Designing a minibinder for a PIN domain-containing protein

The target is a PIN domain-containing protein from unclassified Candidatus Micrarchaeota.

Target sequence, possibly a single domain: MMALQRGGSVRLVVDANVFISAFLKDGMSRRIILDRRLELYAPEFLLQEYTKYSAELFVRSGLPREKALRLAVLLLSRIHFVTEGELIPYKEAAKHLTTDSKDEAYVACALAVGSDLWSRDRHLRQPRLRCWATEELAEKLFGNG

Starting binder sequence: MFTKEELLEMAKKAETEEDALTFIEMILRNYKDMSEEDKEFFRSLIAEAMSPKGKGAEGILKKIRSL

Structure prediction before any mutation:
């Protein structure tokens, strides 16, 4: 069994779809984000996307605004946002690992932090960058076999 | 777009948990335009307040008022 880092936390970059799932549904993505054994990172791009689309997300959630805002703040507070300046040295390498400019920021973030990626996108799976699906993370964190 | 000083002045006027949450959301909306020092200041403040032992959004306001 791959153990969590001994004496430390496992570092993961959270992609936008994982964050949206955790916000919209009280399910496994939400449980994982809230698990403090993980150190969670994202590019500032995620925060920009959140601020751009939060009104739509709140409507989709069906929650009263206060509850939606409290949930969003709770989830976002778990994430360390990596600045554009910190990502610059990794952008070229990230370009060669993905074709979508939105994915580029997340891949660059994982390279900059030296972390794995948490994404449902199987096209991001590759030898140089471990990419975890939610189900794989759930088994690692909460599984009994 | 708000500066750090403007955000802090708004926090001093906030009275409810909803005000505190709204203030936090405004920090996040202005985050990209902040200096690295200010980003670290607000990120650490929010993360501590929202941790299991933290006092939530209202705790943030309390800390700011004590500055």
């Amino acid at each position: 069994m791959m153990a969590l880092q001994r004496g430390g936390s496992v570092r993961l970059v959270v992609d936008a779809n994982v964050f949206i799932s955790a916000f919209l549904k009280d399910g496994m993505s939400r449980r994982i984000i809230l698990d403090r054994r993980l150190e969670l990172y994202a590019p500032e791009f995620l925060l920009q996307e959140y601020t751009k689309y939060s009104a739509e997300l709140f409507v989709r959630s069906g929650l009263p605004r206060e509850k939606a805002l409290r949930l969003a703040v709770l989830l976002l507070s778990r994430i360390h946002f990596v600045t554009e300046g910190e990502l610059i040295p990794y952008k070229e390498a990230a370009k060669h690992l993905t074709t979508d400019s939105k994915d580029e920021a997340y891949v660059a973030c994982a390279l900059a932090v030296g972390s794995d990626l948490w994404s449902r996108d199987r096209h991001l799976r590759q030898p140089r960058l471990r990419c975890w699906a939610t189900e794989e993370l759930a088994e690692k964190l909460f599984g009994n076999g | 777009m708000f500066t750090k000083e403007e955000l802090l002045e708004m926090a001093k006027k906030a009275e409810t948990e909803e005000d505190a949450l709204t203030f936090i959301e405004m920090i996040l909306r202005n985050y990209k335009d902040m200096s690295e020092e200010d980003k670290e200041f607000f990120r650490s403040l929010i993360a501590e307040a929202m941790s299991p032992k933290g006092k939530g959004a209202e705790g943030i306001l309390k800390k700011i008022r004590s500055l």

All structures and binding outcomes here are computed predictions, untested by experiment.

1. Problem: The starting binder is the first baseline. Could tryptophan in place of Tyr31, in its second helix, boost affinity? Solution: No, predicted binding falls, and the baseline stays. Tyr31 rests against target Glu44 and Leu47, whereas the candidate cannot be placed reliably on the target. The larger ring may be hard to accommodate in this version of the binder.

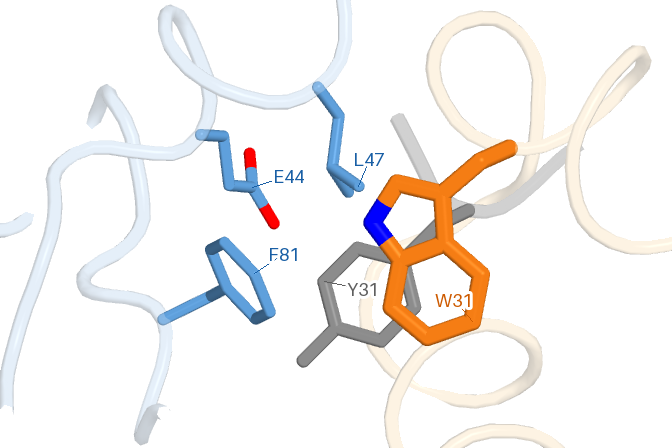
Tryptophan (orange) in place of binder Tyr31 (gray), with target Glu44, Leu47 and Phe81 (blue). These views use one predicted model apiece and draw its polar contacts as dashes; only those that persist from model to model count as bonds in the text.

2. Problem: Do lysine in place of Arg29 (helix 2) and tyrosine in place of Glu36 (helix 3) strengthen binding? Solution: Yes, stronger binding is predicted, and both edits enter the baseline. Arg29 hydrogen-bonds to the target's Ser54 and Thr51 backbone, while lysine only grazes Thr51. Glu36 lies against target Thr83, near the negative Glu86, and tyrosine lightly brushes both. Relief of charge repulsion may outweigh the lost hydrogen bonds, but this candidate cannot separate the edits.

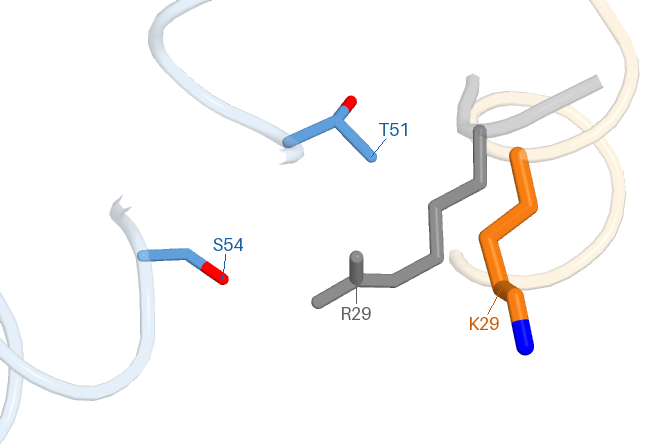
Lysine in place of binder Arg29, with target Thr51 and Ser54.

3. Problem: With isoleucine in place of Leu21, in helix 2, the candidate binds about as well as the baseline. True or false? Solution: False; it is predicted to bind far worse and is dropped. Leu21 nestles against target Leu69 and Arg70, but isoleucine yields no dependable binding arrangement. Although similarly hydrophobic, isoleucine branches nearer the backbone, which may suit the helix or this surface poorly.

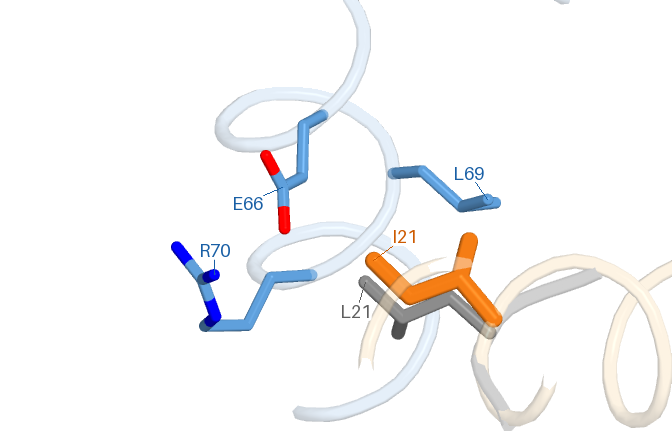
Isoleucine in place of binder Leu21, overlaid on the baseline pose, with target Glu66, Leu69 and Arg70.

4. Problem: What affinity change is expected from tryptophan in place of Tyr31, now that the binder carries Lys29 and Tyr36? Solution: A predicted increase, so Trp31 joins the baseline. Here tyrosine contacts only target Leu47, while tryptophan lies against both Leu47 and Glu44 and hydrogen-bonds to Glu44. Its broad ring and NH donor plausibly suit this partly nonpolar, partly acidic patch. Binder Glu25, Leu28 and Lys29 also gain contacts with target Tyr50, Leu76 and Ser54, respectively. The same edit hurts in candidate 1, so its value appears to depend on the surrounding sequence.

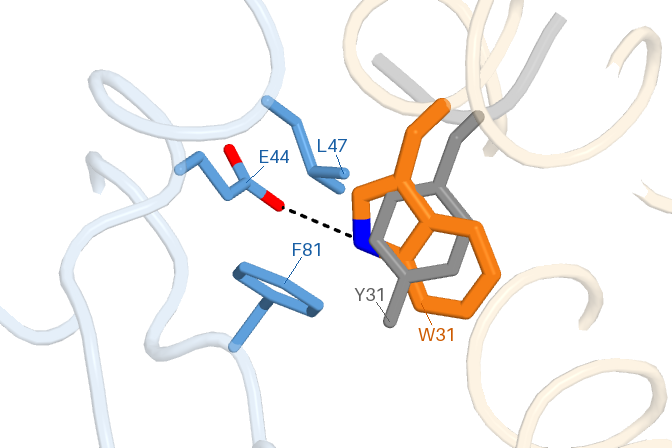
Tryptophan in place of binder Tyr31, with target Glu44, Leu47 and Phe81.

5. Problem: Can you say whether the binder attaches better with valine in place of Ala47, in helix 3? Solution: No, modelled attachment is about as before, and Ala47 stays. Alanine has no consistent target contact, and valine merely skims target Ser77. The contacts just gained by binder Glu25, Leu28 and Lys29 disappear, suggesting that they contribute little.

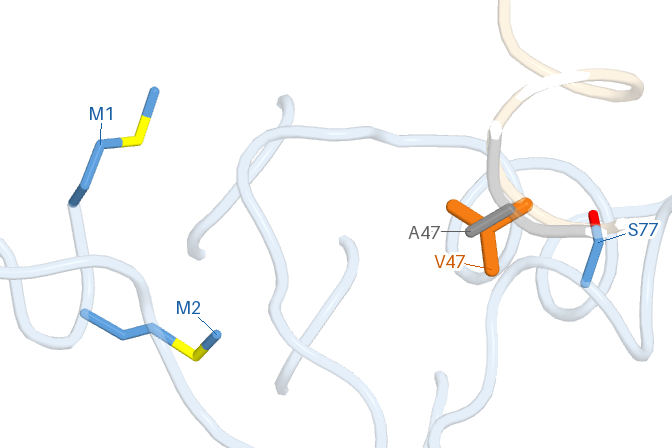
Valine in place of binder Ala47, with target Met1, Met2 and Ser77.

6. Problem: Could methionine in place of Leu21, with isoleucine in place of the loop residue Pro52, boost affinity? Solution: No, predicted binding stays level, and neither edit is kept. Methionine covers target Leu69, Arg70 and Val73 as leucine does, perhaps because its flexible chain adapts to the same space. Isoleucine gives up proline's contact with target Arg36. Binder Arg43 gains a hydrogen bond to the target's Phe81 backbone, while binder Glu25 loses its salt bridge to target Arg65 and binder Tyr36 leaves target Thr83. These changes may be minor or may cancel.

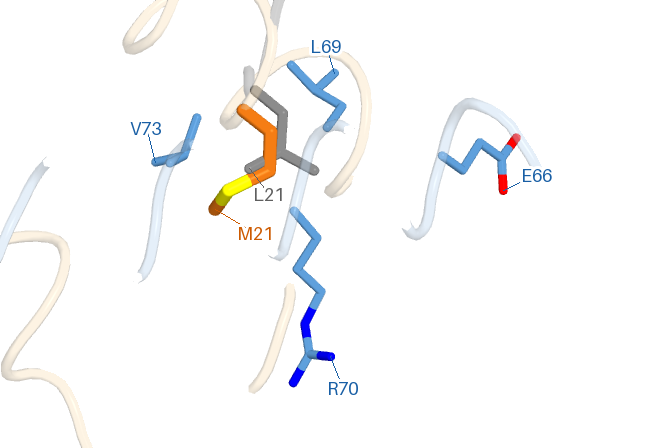
Methionine in place of binder Leu21, with target Leu69, Arg70 and Val73.

7. Problem: Does glutamine in place of Glu17, in helix 2, bring stronger binding? Solution: No, computed binding weakens, and Glu17 stays. Glutamate forms a salt bridge with target Arg70 despite sitting near the negative Glu66. Neutral glutamine avoids that repulsion but hardly reaches Arg70, and nearby binder contacts also lapse. The attraction seems to be worth more than the repulsion costs.

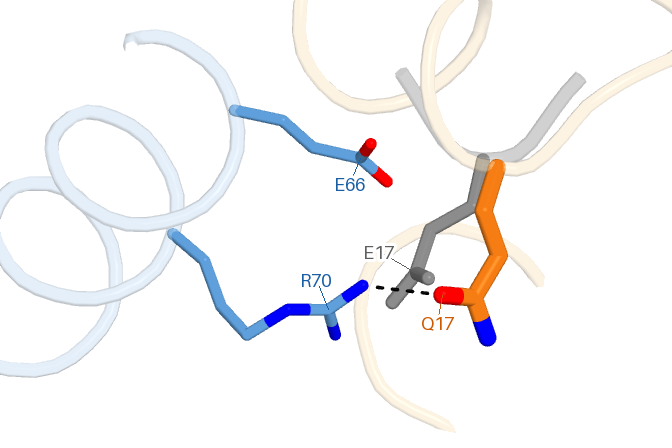
Glutamine in place of binder Glu17, with target Glu66 and Arg70.

8. Problem: Histidine in place of Ile46, in helix 3, leaves binding about equal. True or false? Solution: False; predicted binding is far worse, and the edit is discarded. Ile46 sits against target Ser77, whereas the candidate has no well-defined position on the target. A flat, polar ring may be a poor substitute for nonpolar bulk here.

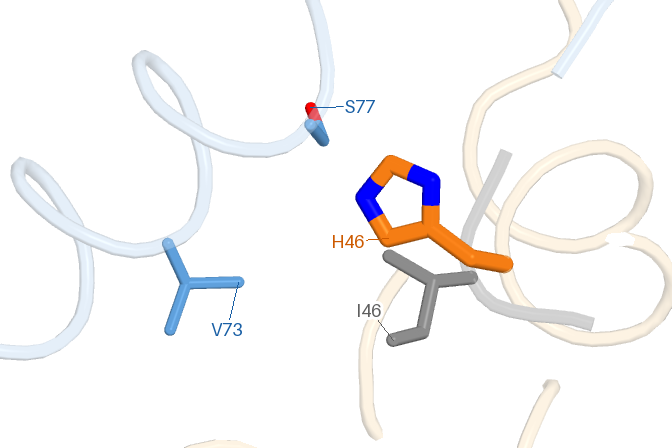
Histidine in place of binder Ile46, overlaid on the baseline pose, with target Val73 and Ser77.

9. Problem: What affinity change is expected from serine in place of Trp31, with lysine in place of Arg43 in helix 3? Solution: A large predicted decrease, so the baseline stands. Trp31 engages target Glu44 and Leu47, and binder Arg43 leans on target His80, in a strand. With both replaced, no convincing complex emerges. Serine is probably too small to cover tryptophan's patch, and lysine lacks arginine's flat end, but either edit could be responsible.

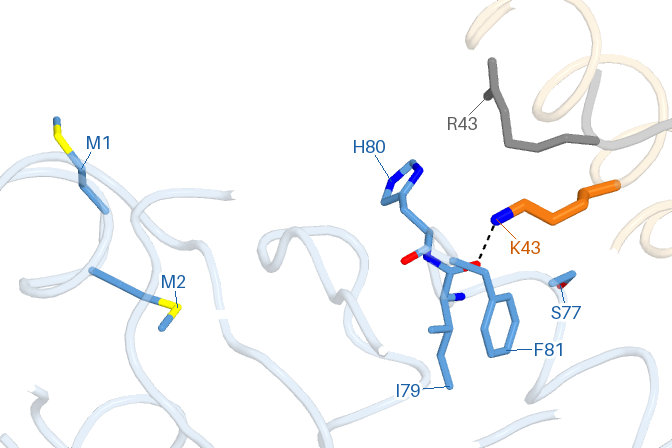
Lysine in place of binder Arg43, with target Ile79, His80 and Phe81.

10. Problem: Can you say whether the binder attaches better with leucine in place of Arg43? Solution: No, it is predicted to attach far less well, and Arg43 stays. Arginine lies against target His80, while leucine leaves the binder's placement uncertain. This single edit suggests that the site needs arginine's reach, charge or shape, and that hydrophobicity is not enough.

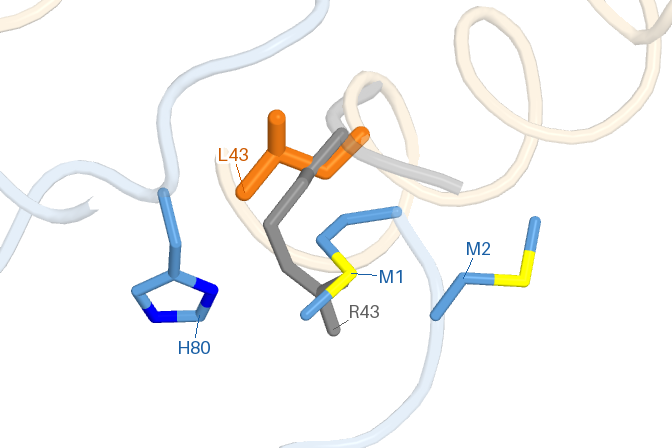
Leucine in place of binder Arg43, overlaid on the baseline pose, with target Met1, Met2 and His80.

11. Problem: Could histidine in place of Lys32 (helix 2) and arginine in place of Lys39 (helix 3) boost affinity? Solution: No, modelled binding drops sharply, and both lysines stay. Lys32 only brushes target Gln48, while Lys39 forms a salt bridge with target Glu44. In the candidate, histidine rests on Glu44, and arginine makes only glancing contact with target Phe81, Thr83 and Glu86. The binder shifts, losing its Trp31 hydrogen bond to Glu44 and its Leu28 contact with target Leu47. Disruption around Glu44 is a plausible cause, though neither edit is tested alone.

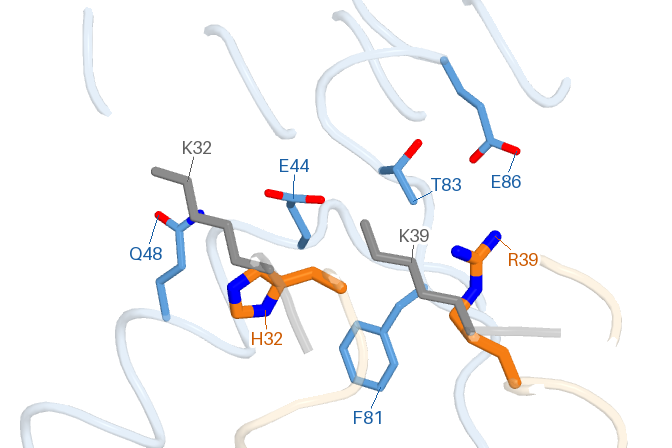
Histidine and arginine in place of binder Lys32 and Lys39, with target Glu44, Gln48, Phe81, Thr83 and Glu86.

12. Problem: Do phenylalanine in place of Arg43 and methionine in place of Pro52 bring stronger binding? Solution: No, predicted binding weakens greatly, and neither is kept. The original residues contact target His80 and Arg36, respectively, while the candidate has no trustworthy fit. Losing arginine is the likelier cause, given candidate 10 and the tolerated replacement of Pro52 in candidate 6, but methionine may contribute.

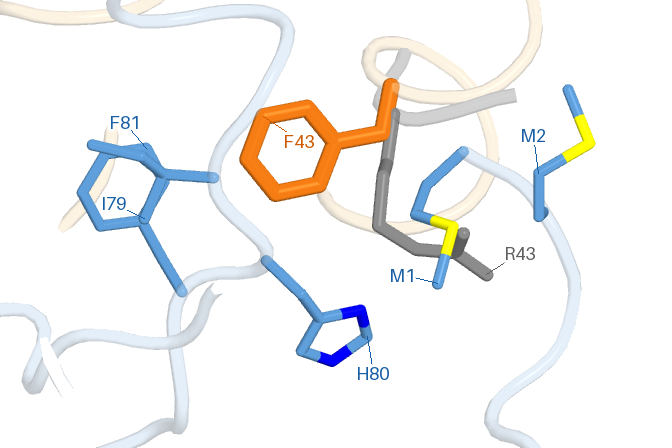
Phenylalanine in place of binder Arg43, overlaid on the baseline pose, with target Ile79, His80 and Phe81.

13. Problem: With alanine in place of Glu25, in helix 2, candidate and baseline bind about equally. True or false? Solution: False; computed binding is far worse, and Glu25 stays. Glutamate hydrogen-bonds to target Tyr50, lies along Tyr50 and Leu69, and pairs with Arg65. Alanine gives no reliable complex, probably because it removes charge, hydrogen bonding and contact surface all at once.

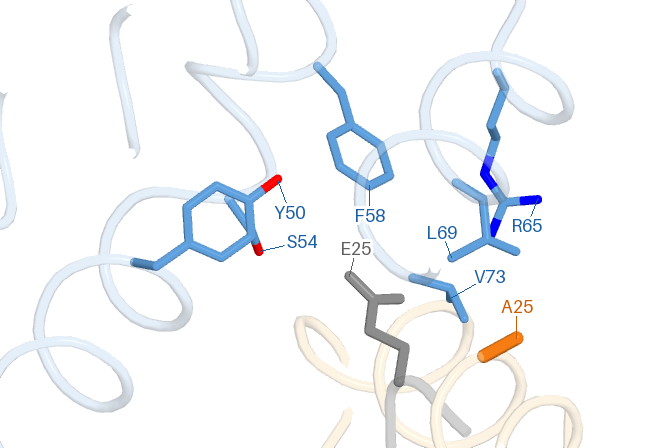
Alanine in place of binder Glu25, with target Tyr50, Arg65 and Leu69.

14. Problem: What affinity change is expected from glutamate in place of Tyr36, restoring the starting residue? Solution: A predicted decrease, so Tyr36 stays. Tyrosine rests on target Thr83, which glutamate scarcely meets. The reversal shows that tyrosine is favored in this baseline, perhaps because it offers more surface and keeps negative charge away from target Glu86.

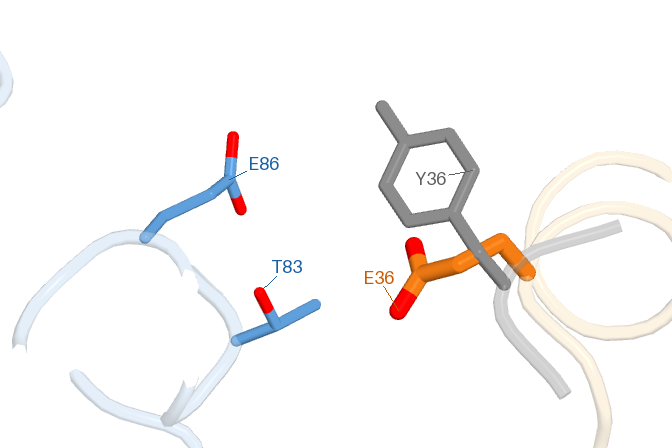
Glutamate in place of binder Tyr36, with target Thr83 and Glu86.

15. Problem: Can you say whether the binder attaches better with valine in place of Met50, in helix 3? Solution: No, modelled attachment is much weaker, and Met50 stays. Methionine spans target Val73, Leu74 and Ser77, and its backbone hydrogen-bonds to target Arg36. Valine keeps Leu74 and Ser77 but loses Val73 and the hydrogen bond. Its short, branched side chain probably cannot fill this patch.

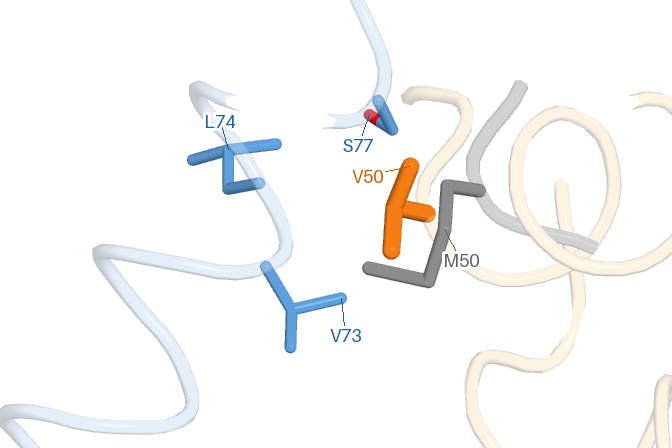
Valine in place of binder Met50, with target Val73, Leu74 and Ser77.

16. Problem: Could aspartate in place of Thr22, in helix 2, boost affinity? Solution: Yes, predicted binding improves, and Asp22 joins the baseline. Threonine only grazes target Arg65 and Leu69, whereas aspartate forms a salt bridge with Arg65, alongside binder Glu25. The added attraction apparently outweighs the contacts that binder Leu21, Glu25 and Leu28 lose with target Val73, Tyr50 and Leu76.

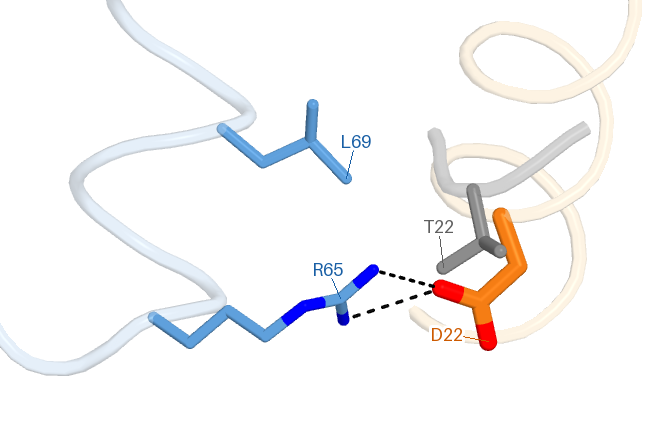
Aspartate in place of binder Thr22, with target Arg65 and Leu69.

17. Problem: Do isoleucine in place of Leu21 and alanine in place of Ile46 bring stronger binding? Solution: No, predicted binding is far weaker, and neither is kept. Leu21 lies against target Leu69 and Arg70, and Ile46 lightly touches target Val73 and Ser77, while the candidate finds no settled placement. Isoleucine alone is harmful in candidate 3 and could explain this loss, leaving alanine's share unknown.

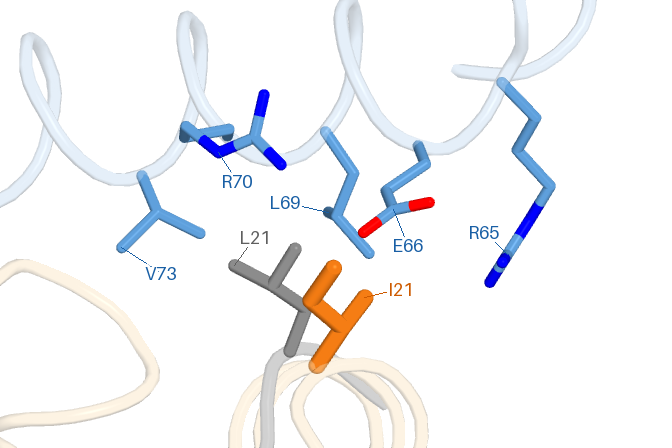
Isoleucine in place of binder Leu21, overlaid on the baseline pose, with target Leu69, Arg70 and Val73.

The best design is candidate 16, which carries Asp22, Lys29, Trp31 and Tyr36. Its interface is modelled with confidence, and it is predicted to bind far better than the starting binder.

Final binder sequence: MFTKEELLEMAKKAETEEDALDFIEMILKNWKDMSYEDKEFFRSLIAEAMSPKGKGAEGILKKIRSL

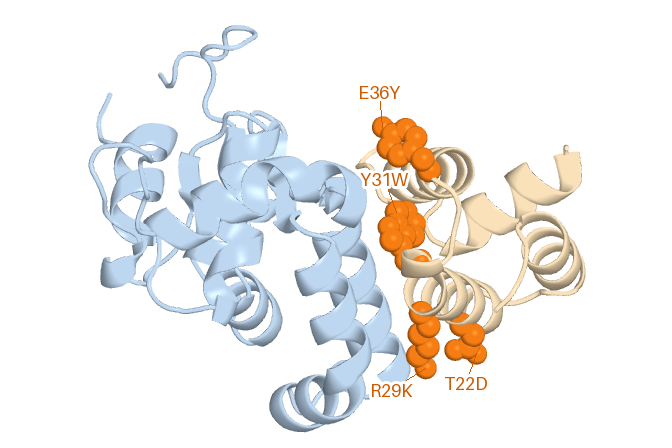
The final complex, with the target pale blue, the binder pale orange and the side chains that differ from the start as orange spheres.

The predictions favor acidic side chains early in binder helix 2, with Glu17 facing target Arg70, and Asp22 and Glu25 facing target Arg65. Between them, position 21 suits leucine and appears to tolerate methionine. Farther along, binder Trp31 covers target Glu44 and Leu47, with binder Lys39 pairing with Glu44, though tryptophan helps only in the version carrying Lys29 and Tyr36. In helix 3, the models favor tyrosine over glutamate at 36, arginine at 43 against target His80, nonpolar isoleucine at 46, and a long methionine at 50 across target Val73, Leu74 and Ser77.

The predictions argue against isoleucine at binder position 21, leucine at 43, histidine at 46, valine at 50, removing the acid at 17 or 25, and combining His32 with Arg39. Even swaps within a chemical family can be costly, so this target appears to want the matching length and shape as well as the matching charge.